Side-chain requirements for an antibody against a PepSY domain

A surface that mixes charged groups, exposed backbone and small hydrophobic patches poses an awkward chemical problem: a binder must cover the nonpolar parts while finding partners for the polar groups it removes from water. The PepSY domain-containing protein of Geodermatophilus pulveris presents such a site, spread over a helix, neighbouring strands and acidic loops. The binder considered here is an antibody Fv. Every structure and outcome below reflects a computed view of the interface, not a laboratory measurement.

Target sequence: MQVGRDHALRIAREDALTAYRDLDAYDVTCEMQGEGWKIDYTPKDQRARGGGPHYVISGDSGDIVSKRYEQ

Starting Fv: VH: QVQLQQSGAELVKPGASVKLSCTPSGFTYPIYQVQWVKQRPEQGLEWIGRIYLGIGFIKYDPKFQGKATITADTSSNTAYLQLSSLTSEDTAVYYCASKLSPLSQSIGFEYWGQGTTVTVSS VL: DIEMTQSPSSLGVSVGEKVTMSCKSSQNLLLKFNGKNALAWYQQKPGQSPKLLIYWASKRYSGVPDRFTGTGSGTDFTLTISSVKAEDLAVYYCQQVRPVPKTFGAGTKLELK

Co-folded model of the target and the binder:
Amino acid sequence: MQVGRDHALRIAREDALTAYRDLDAYDVTCEMQGEGWKIDYTPKDQRARGGGPHYVISGDSGDIVSKRYEQ
Amino acid sequence: QVQLQQSGAELVKPGASVKLSCTPSGFTYPIYQVQWVKQRPEQGLEWIGRIYLGIGFIKYDPKFQGKATITADTSSNTAYLQLSSLTSEDTAVYYCASKLSPLSQSIGFEYWGQGTTVTVSS
Amino acid sequence: DIEMTQSPSSLGVSVGEKVTMSCKSSQNLLLKFNGKNALAWYQQKPGQSPKLLIYWASKRYSGVPDRFTGTGSGTDFTLTISSVKAEDLAVYYCQQVRPVPKTFGAGTKLELK
């Protein structure tokens, strides 16, 4: 695996900042799933009207291979 | 509109160094990564390495480590490729390429610069 | 490193013919987490930069005509042009994008007779 957990989280954060103003409003999880880091931002406030961003980042290449915004 | 602008052609002597630049223009979103690709005359494409501009995360093909140094200036959104200890084998066109659309989820290189020709001659 | 082998190295065709070219990888490119192959195809016309044609082995990039079809899975991939046009004269490259280094094949040159 050529891309570690910390690098995957940094890649996801840089992308998320293009669409989300306040990432501190979210809890973040990062789990290896197959060849990819699955990263999910979940609102800390359960009453929030939307979700955070979701990513799969290749542990092999570091590419964002899947993402979904919930804004 | 969207363009990757590369620096001009270089004619250099063996043993010298050269620094090539790649500057995006016309983009509505920040670019994430710049890829560098070598193409020798009448030969195929070789991936050199990649940089994530915002975080400075760099990966090289091992055969270019020591030959190539990739850097960036985030204030100008410019990526650089420096080639050291030049030999005739470094004579090539060097492309920058980018994956700029976060919504496309493409795994390919969507945008390419025009290429910079480096000629190493004694 | 993953080696990418393209065949044939060159191919002479007439306008309107169907063309098939092969790309083989030394390692499996099928990703378990999404079931897609980490493979791209590019077209490079003389004097021009490469252009993305196909990604995920079979998905056409925006603006690519439907006469271009990518197929295959795992280690064996094919690019097909259903009816060649004069503007299709180019070198076609496959590229694996599973691990770094993101290696290219040596290319297949398409020439008109």

Residues are numbered sequentially along each chain, not by an antibody convention. Each variant is made from, and compared with, the parent sequence, meaning the best design up to that point.

(1) Consider first heavy-chain F57T, which is predicted to hurt binding severely. In the parent sequence, this CDR-H2 phenylalanine rests against target Val3, His7 and Ile11, where the N-terminal loop meets the helix. With threonine, the Fv cannot be placed reliably on the target. A short polar side chain probably cannot cover the patch that the ring spans, and Phe57 is kept.

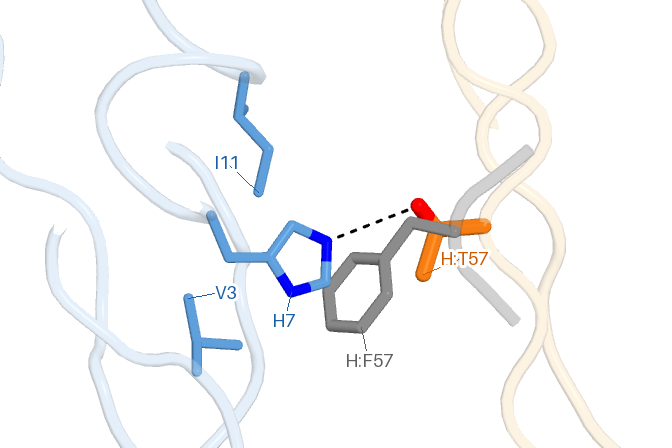
Heavy-chain F57T beside target Val3, His7 and Ile11, with the old side chain in gray, the new one in orange and target residues in blue. Each close-up shows one of several predicted models, with close polar atoms joined by dashes; the text counts only contacts that most of the models share.

(2) The predicted affinity of the light-chain F33Y variant is far lower than that of the parent sequence. Phe33, in CDR-L1, lies against target Glu35, Gly36, Val56 and Val65, and its backbone hydrogen-bonds to Glu35. The variant yields no trustworthy complex, so its contacts are unknown. Since tyrosine adds only a hydroxyl, that group may be crowded or left without a partner near the valines. The mutation is dropped.

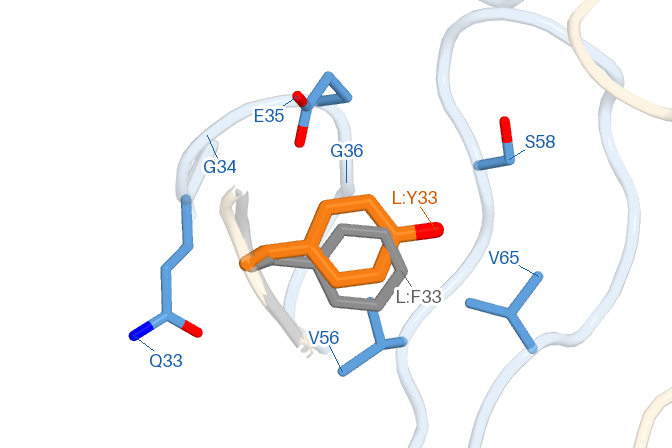
Light-chain F33Y, superimposed on the parent's pose, with target residues including Glu35, Gly36, Val56 and Val65.

(3) Modelled binding with light-chain W56S worsens sharply. The CDR-L2 tryptophan covers target Val65, and with serine the binding arrangement becomes uncertain. Removing the indole presumably uncovers this hydrophobic strand residue, and may also deprive neighbouring antibody loops of support. Trp56 stays.

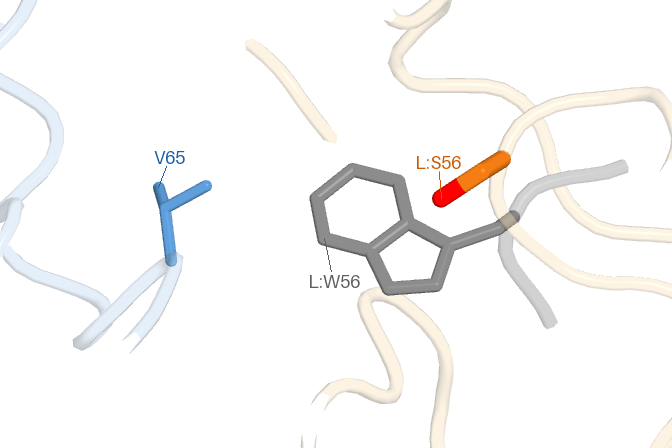
Light-chain W56S beside target Val65.

(4) Turning to light-chain V97K, the mutation is expected to harm binding greatly. Val97, in CDR-L3, only grazes target Ser61 and Asp63, yet lysine leaves the complex without a dependable geometry. A nearby aspartate thus does not guarantee a place for a positive charge. The slight original contacts do not explain the loss, although a long, charged chain may fit poorly where light-chain Lys102 already pairs with that aspartate. Valine is retained.

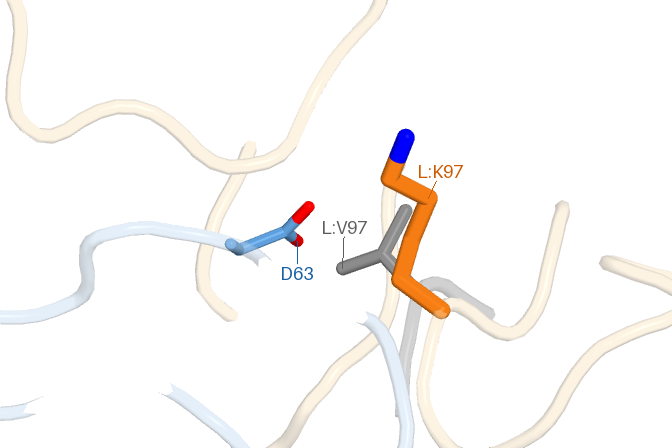
Light-chain V97K beside target Asp63.

(5) The variant combining heavy-chain G54R and P102G has a higher computed affinity than the parent sequence. In CDR-H2, Gly54 scarcely reaches target Glu14, whereas arginine forms a salt bridge with this helix residue. In CDR-H3, glycine gives up the backbone hydrogen bond that Pro102 makes to target Lys67, while heavy-chain Gln105 gains packing against that lysine. Also lost are the hydrogen bonds from heavy-chain Lys99 to target Ile64 and from light-chain Arg98 to target Ser61, and the packing of light-chain Phe33 against target Glu35. The salt bridge is a plausible source of the gain, but neither mutation is tested alone, so neither can be credited. Both are carried forward.

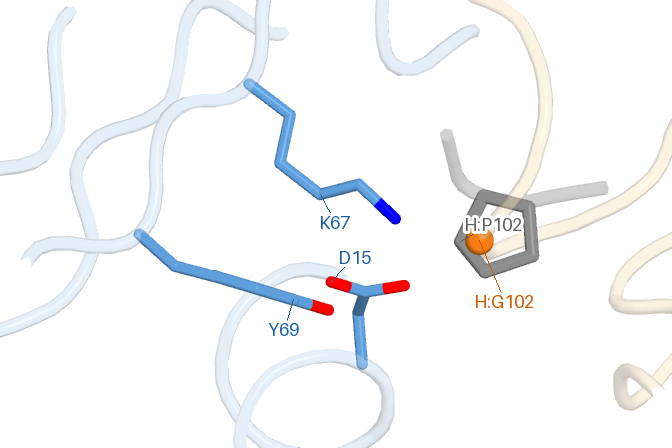
Heavy-chain P102G with target Asp15, Lys67 and Tyr69.

(6) Predicted binding with light-chain V100L improves. This CDR-L3 position keeps its backbone hydrogen bond to target Gln2 and its contact with Ser61, and the longer leucine now also leans against Gln2. Elsewhere, heavy-chain Arg50 settles against target Gly62, while heavy-chain Gln33 loses its hydrogen bond to target Asp63 and heavy-chain Gln105 its packing against target Lys67. The added reach appears to fill space between the target's N-terminus and its Ser61 loop. Leu100 enters the parent sequence.

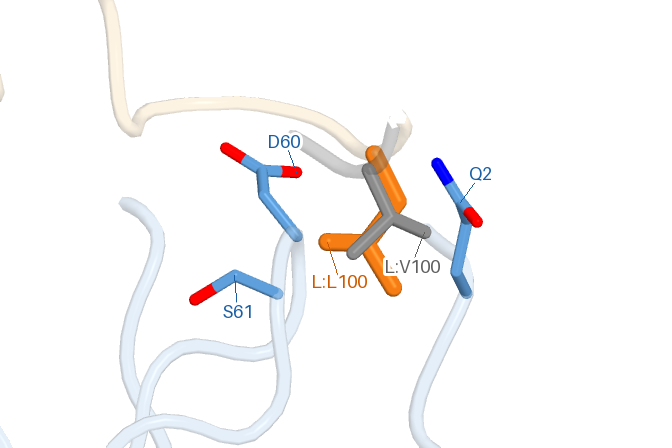
Light-chain V100L with target Gln2, Asp60 and Ser61.

(7) Consider heavy-chain F57I, which is predicted to weaken binding drastically. Phenylalanine here contacts target His7 and Ile11; isoleucine keeps His7 but exchanges Ile11 for Arg10, and heavy-chain Tyr52 loses its packing against target Gly62. Taken with the threonine variant, this suggests that hydrophobicity alone is insufficient, and that a broad, flat ring suits the helix face better than a β-branched side chain. Phe57 remains.

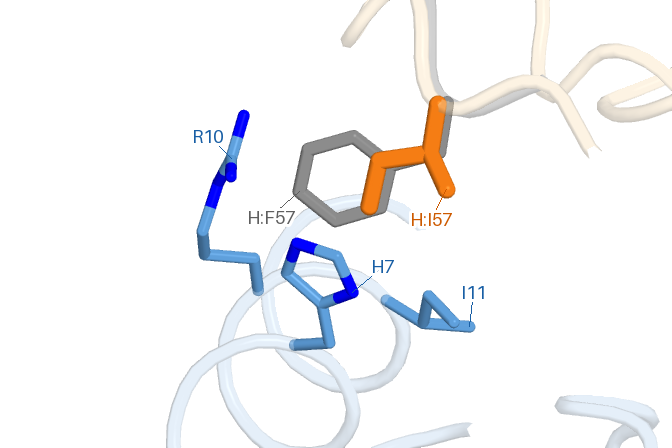
Heavy-chain F57I with target His7, Arg10 and Ile11.

(8) The modelled affinity of the light-chain L30F variant is about the same as that of the parent sequence. Either residue at this CDR-L1 position merely brushes target Glu35, and light-chain Arg98 loses its packing against that glutamate at no evident cost. The side chain probably lies too far from the target for extra bulk to matter. Leucine is kept.

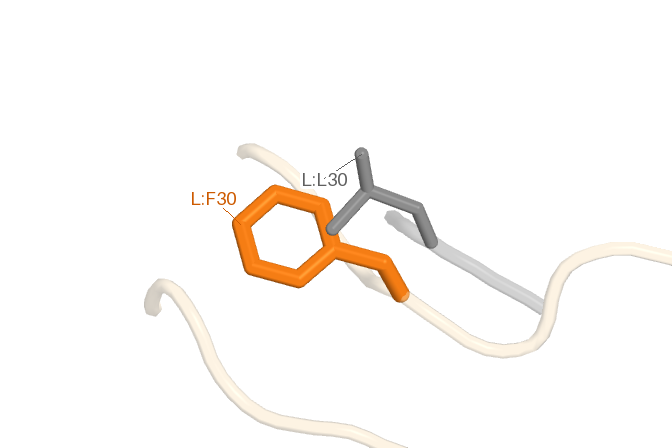
Light-chain L30F, with no target residue near enough to be drawn.

(9) Computed binding with light-chain V97L holds roughly steady. Valine lightly touches target Ser61, leucine does the same to Ser61 and Asp63, and heavy-chain Arg50 loses its contact with target Gly62. Because a somewhat larger residue is tolerated, the earlier result with lysine more likely reflects its charge or greater length. The parent sequence is unchanged.

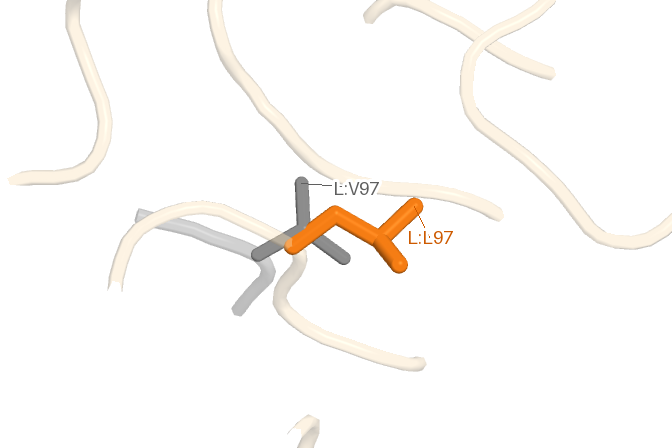
Light-chain V97L, with no target residue within drawing range.

(10) As for heavy-chain L103Y, it is expected to make little difference to binding. Leu103, in CDR-H3, has only marginal contact with target Lys67 in the parent sequence, and tyrosine finds no consistent partner. An aromatic ring seemingly adds nothing where it has no surface to settle on, and the mutation is not adopted.

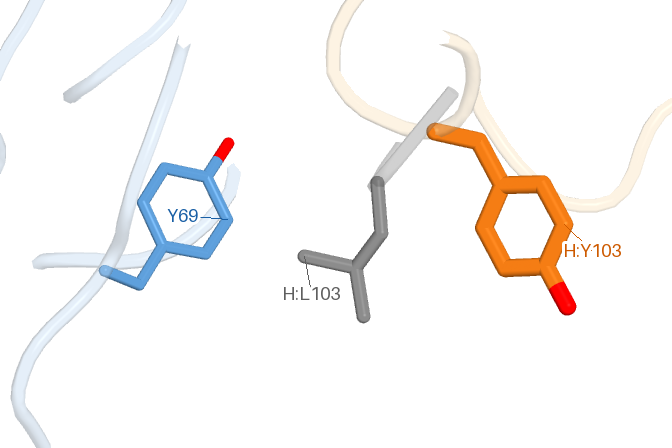
Heavy-chain L103Y near target Tyr69.

(11) The predicted affinity of the heavy-chain Y52W variant is lower than that of the parent sequence. Tyr52, in CDR-H2, sits against target Ile11 and Gly62 and hydrogen-bonds to the Gly62 backbone. Tryptophan preserves the packing but not the bond. Other contacts also disappear: heavy-chain Arg50 with target Gly62, heavy-chain Phe57 with target Ile11, and light-chain Leu31 with target Glu35. The larger indole apparently disturbs its neighbours while offering no substitute for the well-placed hydroxyl. Tyrosine stays.

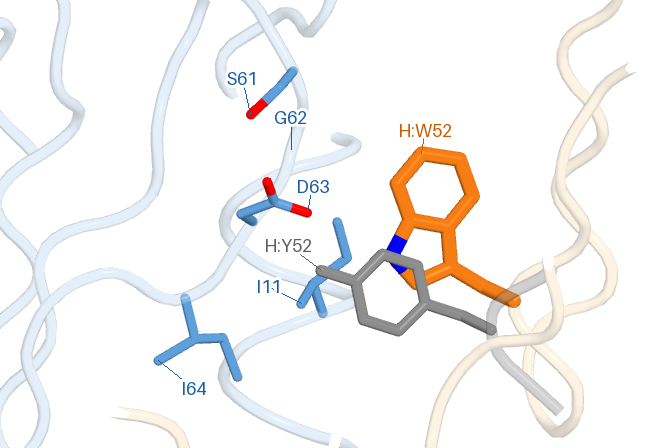
Heavy-chain Y52W with target Ile11 and the loop from Ser61 to Ile64.

(12) Modelled binding with heavy-chain Q105P improves. The CDR-H3 glutamine contacts target Ser66 and hydrogen-bonds to the backbone of Lys67. Proline forgoes that bond and lies along target Ile64, Val65 and Ser66, while heavy-chain Arg50 loses its packing against target Gly62. Broader nonpolar contact, perhaps helped by a stiffer loop, seems to outweigh a hydrogen bond made by a flexible side chain. Pro105 is carried forward.

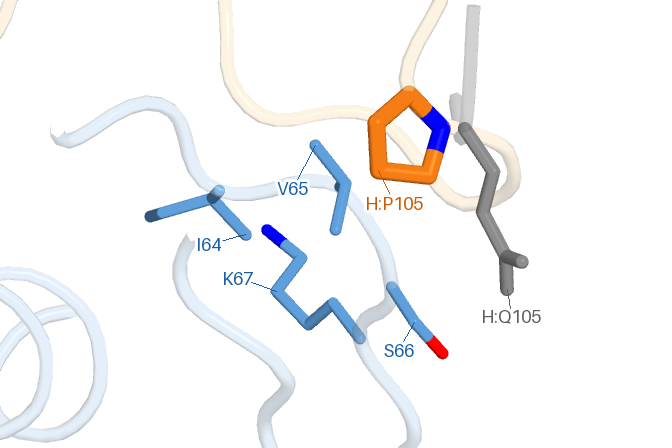
Heavy-chain Q105P with target Ile64, Val65, Ser66 and Lys67.

(13) Consider light-chain L100R, which is predicted to damage binding badly. In the current parent sequence, Leu100 nestles against target Met1 and Ser61; with arginine, no credible placement emerges. Although target Asp60 is nearby, the position accommodates valine and leucine, which suggests a snug space poorly suited to a long, strongly hydrated cation. Leucine is retained.

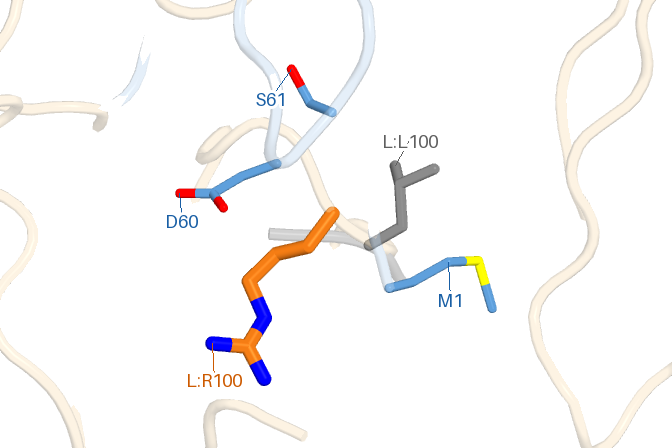
Light-chain L100R, superimposed on the parent's pose, with target Met1, Asp60 and Ser61.

(14) The computed affinity of the light-chain P99V variant is higher than that of the parent sequence. Pro99, in CDR-L3, hardly meets target Asp60, whereas valine packs against it. Heavy-chain Arg50 and Lys59 gain packing against target Gly62 and Gln2, respectively, although light-chain Arg98 loses its salt bridge to target Asp60. Releasing the proline's backbone constraint may let the loop seat more closely, compensating for the lost ion pair. Val99 joins the parent sequence.

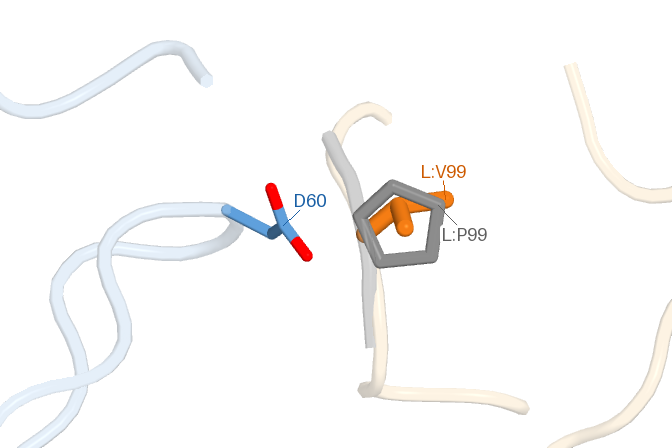
Light-chain P99V beside target Asp60.

(15) Predicted binding with light-chain V97N holds at about the same level. Asparagine, like valine, only skims target Ser61 and Asp63. Elsewhere, heavy-chain Tyr32 gains contact with target Ile64, the heavy-chain Gly102 backbone hydrogen-bonds to target Asp15, and light-chain Arg98 packs against target Glu35. In exchange, heavy-chain Arg54 loses its salt bridge, and heavy-chain Tyr52 and Leu103 lose packing against target Gly62 and Lys67, respectively. These shifts may cancel, and a compact, neutral polar residue appears acceptable here. Valine is kept.

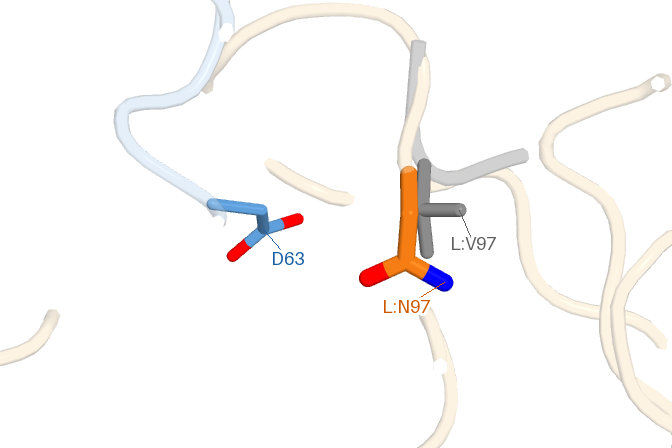
Light-chain V97N beside target Asp63.

(16) Turning to light-chain F33V, the mutation is expected to leave binding essentially unchanged. Valine keeps the backbone hydrogen bond to target Glu35 and the contact with Val56, trading packing against Val65 for packing against Glu35. Light-chain Leu31 takes over target Val65. Heavy-chain Tyr32 and Pro105 gain contacts with target Ile64 and Lys67, respectively, while heavy-chain Arg50, Ile55 and Leu103 each give up an interaction. An aromatic ring therefore seems dispensable, which supports the view that the difficulty with tyrosine lies in its hydroxyl. The parent sequence stands.

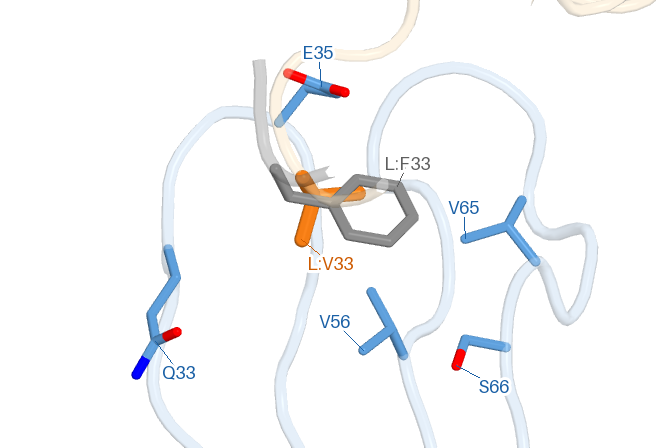
Light-chain F33V with target Gln33, Glu35, Val56, Val65 and Ser66.

The best design overall is variant 14, which carries heavy-chain G54R, P102G and Q105P with light-chain V100L and P99V. It is predicted to bind far better than the starting Fv, and its interface is modelled with confidence.

Final Fv: VH: QVQLQQSGAELVKPGASVKLSCTPSGFTYPIYQVQWVKQRPEQGLEWIGRIYLRIGFIKYDPKFQGKATITADTSSNTAYLQLSSLTSEDTAVYYCASKLSGLSPSIGFEYWGQGTTVTVSS VL: DIEMTQSPSSLGVSVGEKVTMSCKSSQNLLLKFNGKNALAWYQQKPGQSPKLLIYWASKRYSGVPDRFTGTGSGTDFTLTISSVKAEDLAVYYCQQVRVLPKTFGAGTKLELK

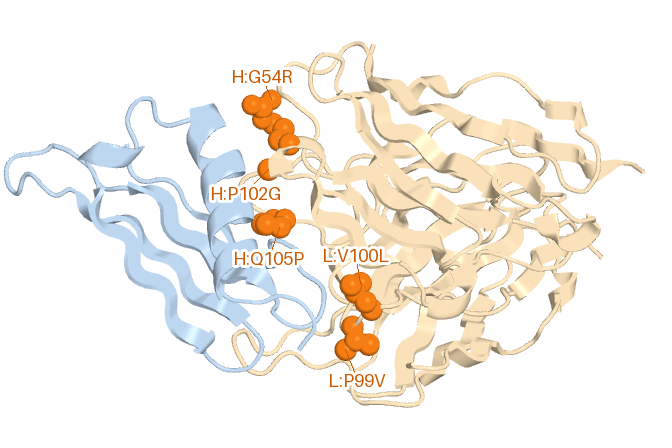
The whole final complex, with the target in pale blue, the binder in pale orange and side chains that differ from the start as orange spheres.

Along the target helix, the predictions favor specific aromatic residues in CDR-H2. Heavy-chain Phe57 covers target Val3, His7 and Ile11, and neither threonine nor isoleucine replaces it. Heavy-chain Tyr52 combines packing with a hydrogen bond to the target Gly62 backbone that tryptophan does not reproduce. Heavy-chain Arg54, opposite target Glu14, is favored in combination with heavy-chain Gly102, though their separate contributions are unknown.

Over the strands around target Val56 and Val65, the predictions favor nonpolar cover: tryptophan rather than serine at light-chain position 56, proline at heavy-chain position 105, and phenylalanine or valine, but not tyrosine, at light-chain position 33. Light-chain position 30 and heavy-chain position 103 tolerate the aromatic replacements tried but gain nothing from them.

At the acidic loops, the final model pairs target Glu35 with light-chain Arg98, and target Asp63 with heavy-chain Arg50 and light-chain Lys102. Around these ion pairs, the predictions favor uncharged side chains of moderate size in the light chain: Val99, Leu100, and valine, leucine or asparagine at position 97. They argue against lysine at position 97 or arginine at position 100, where close fit appears to matter more than additional positive charge.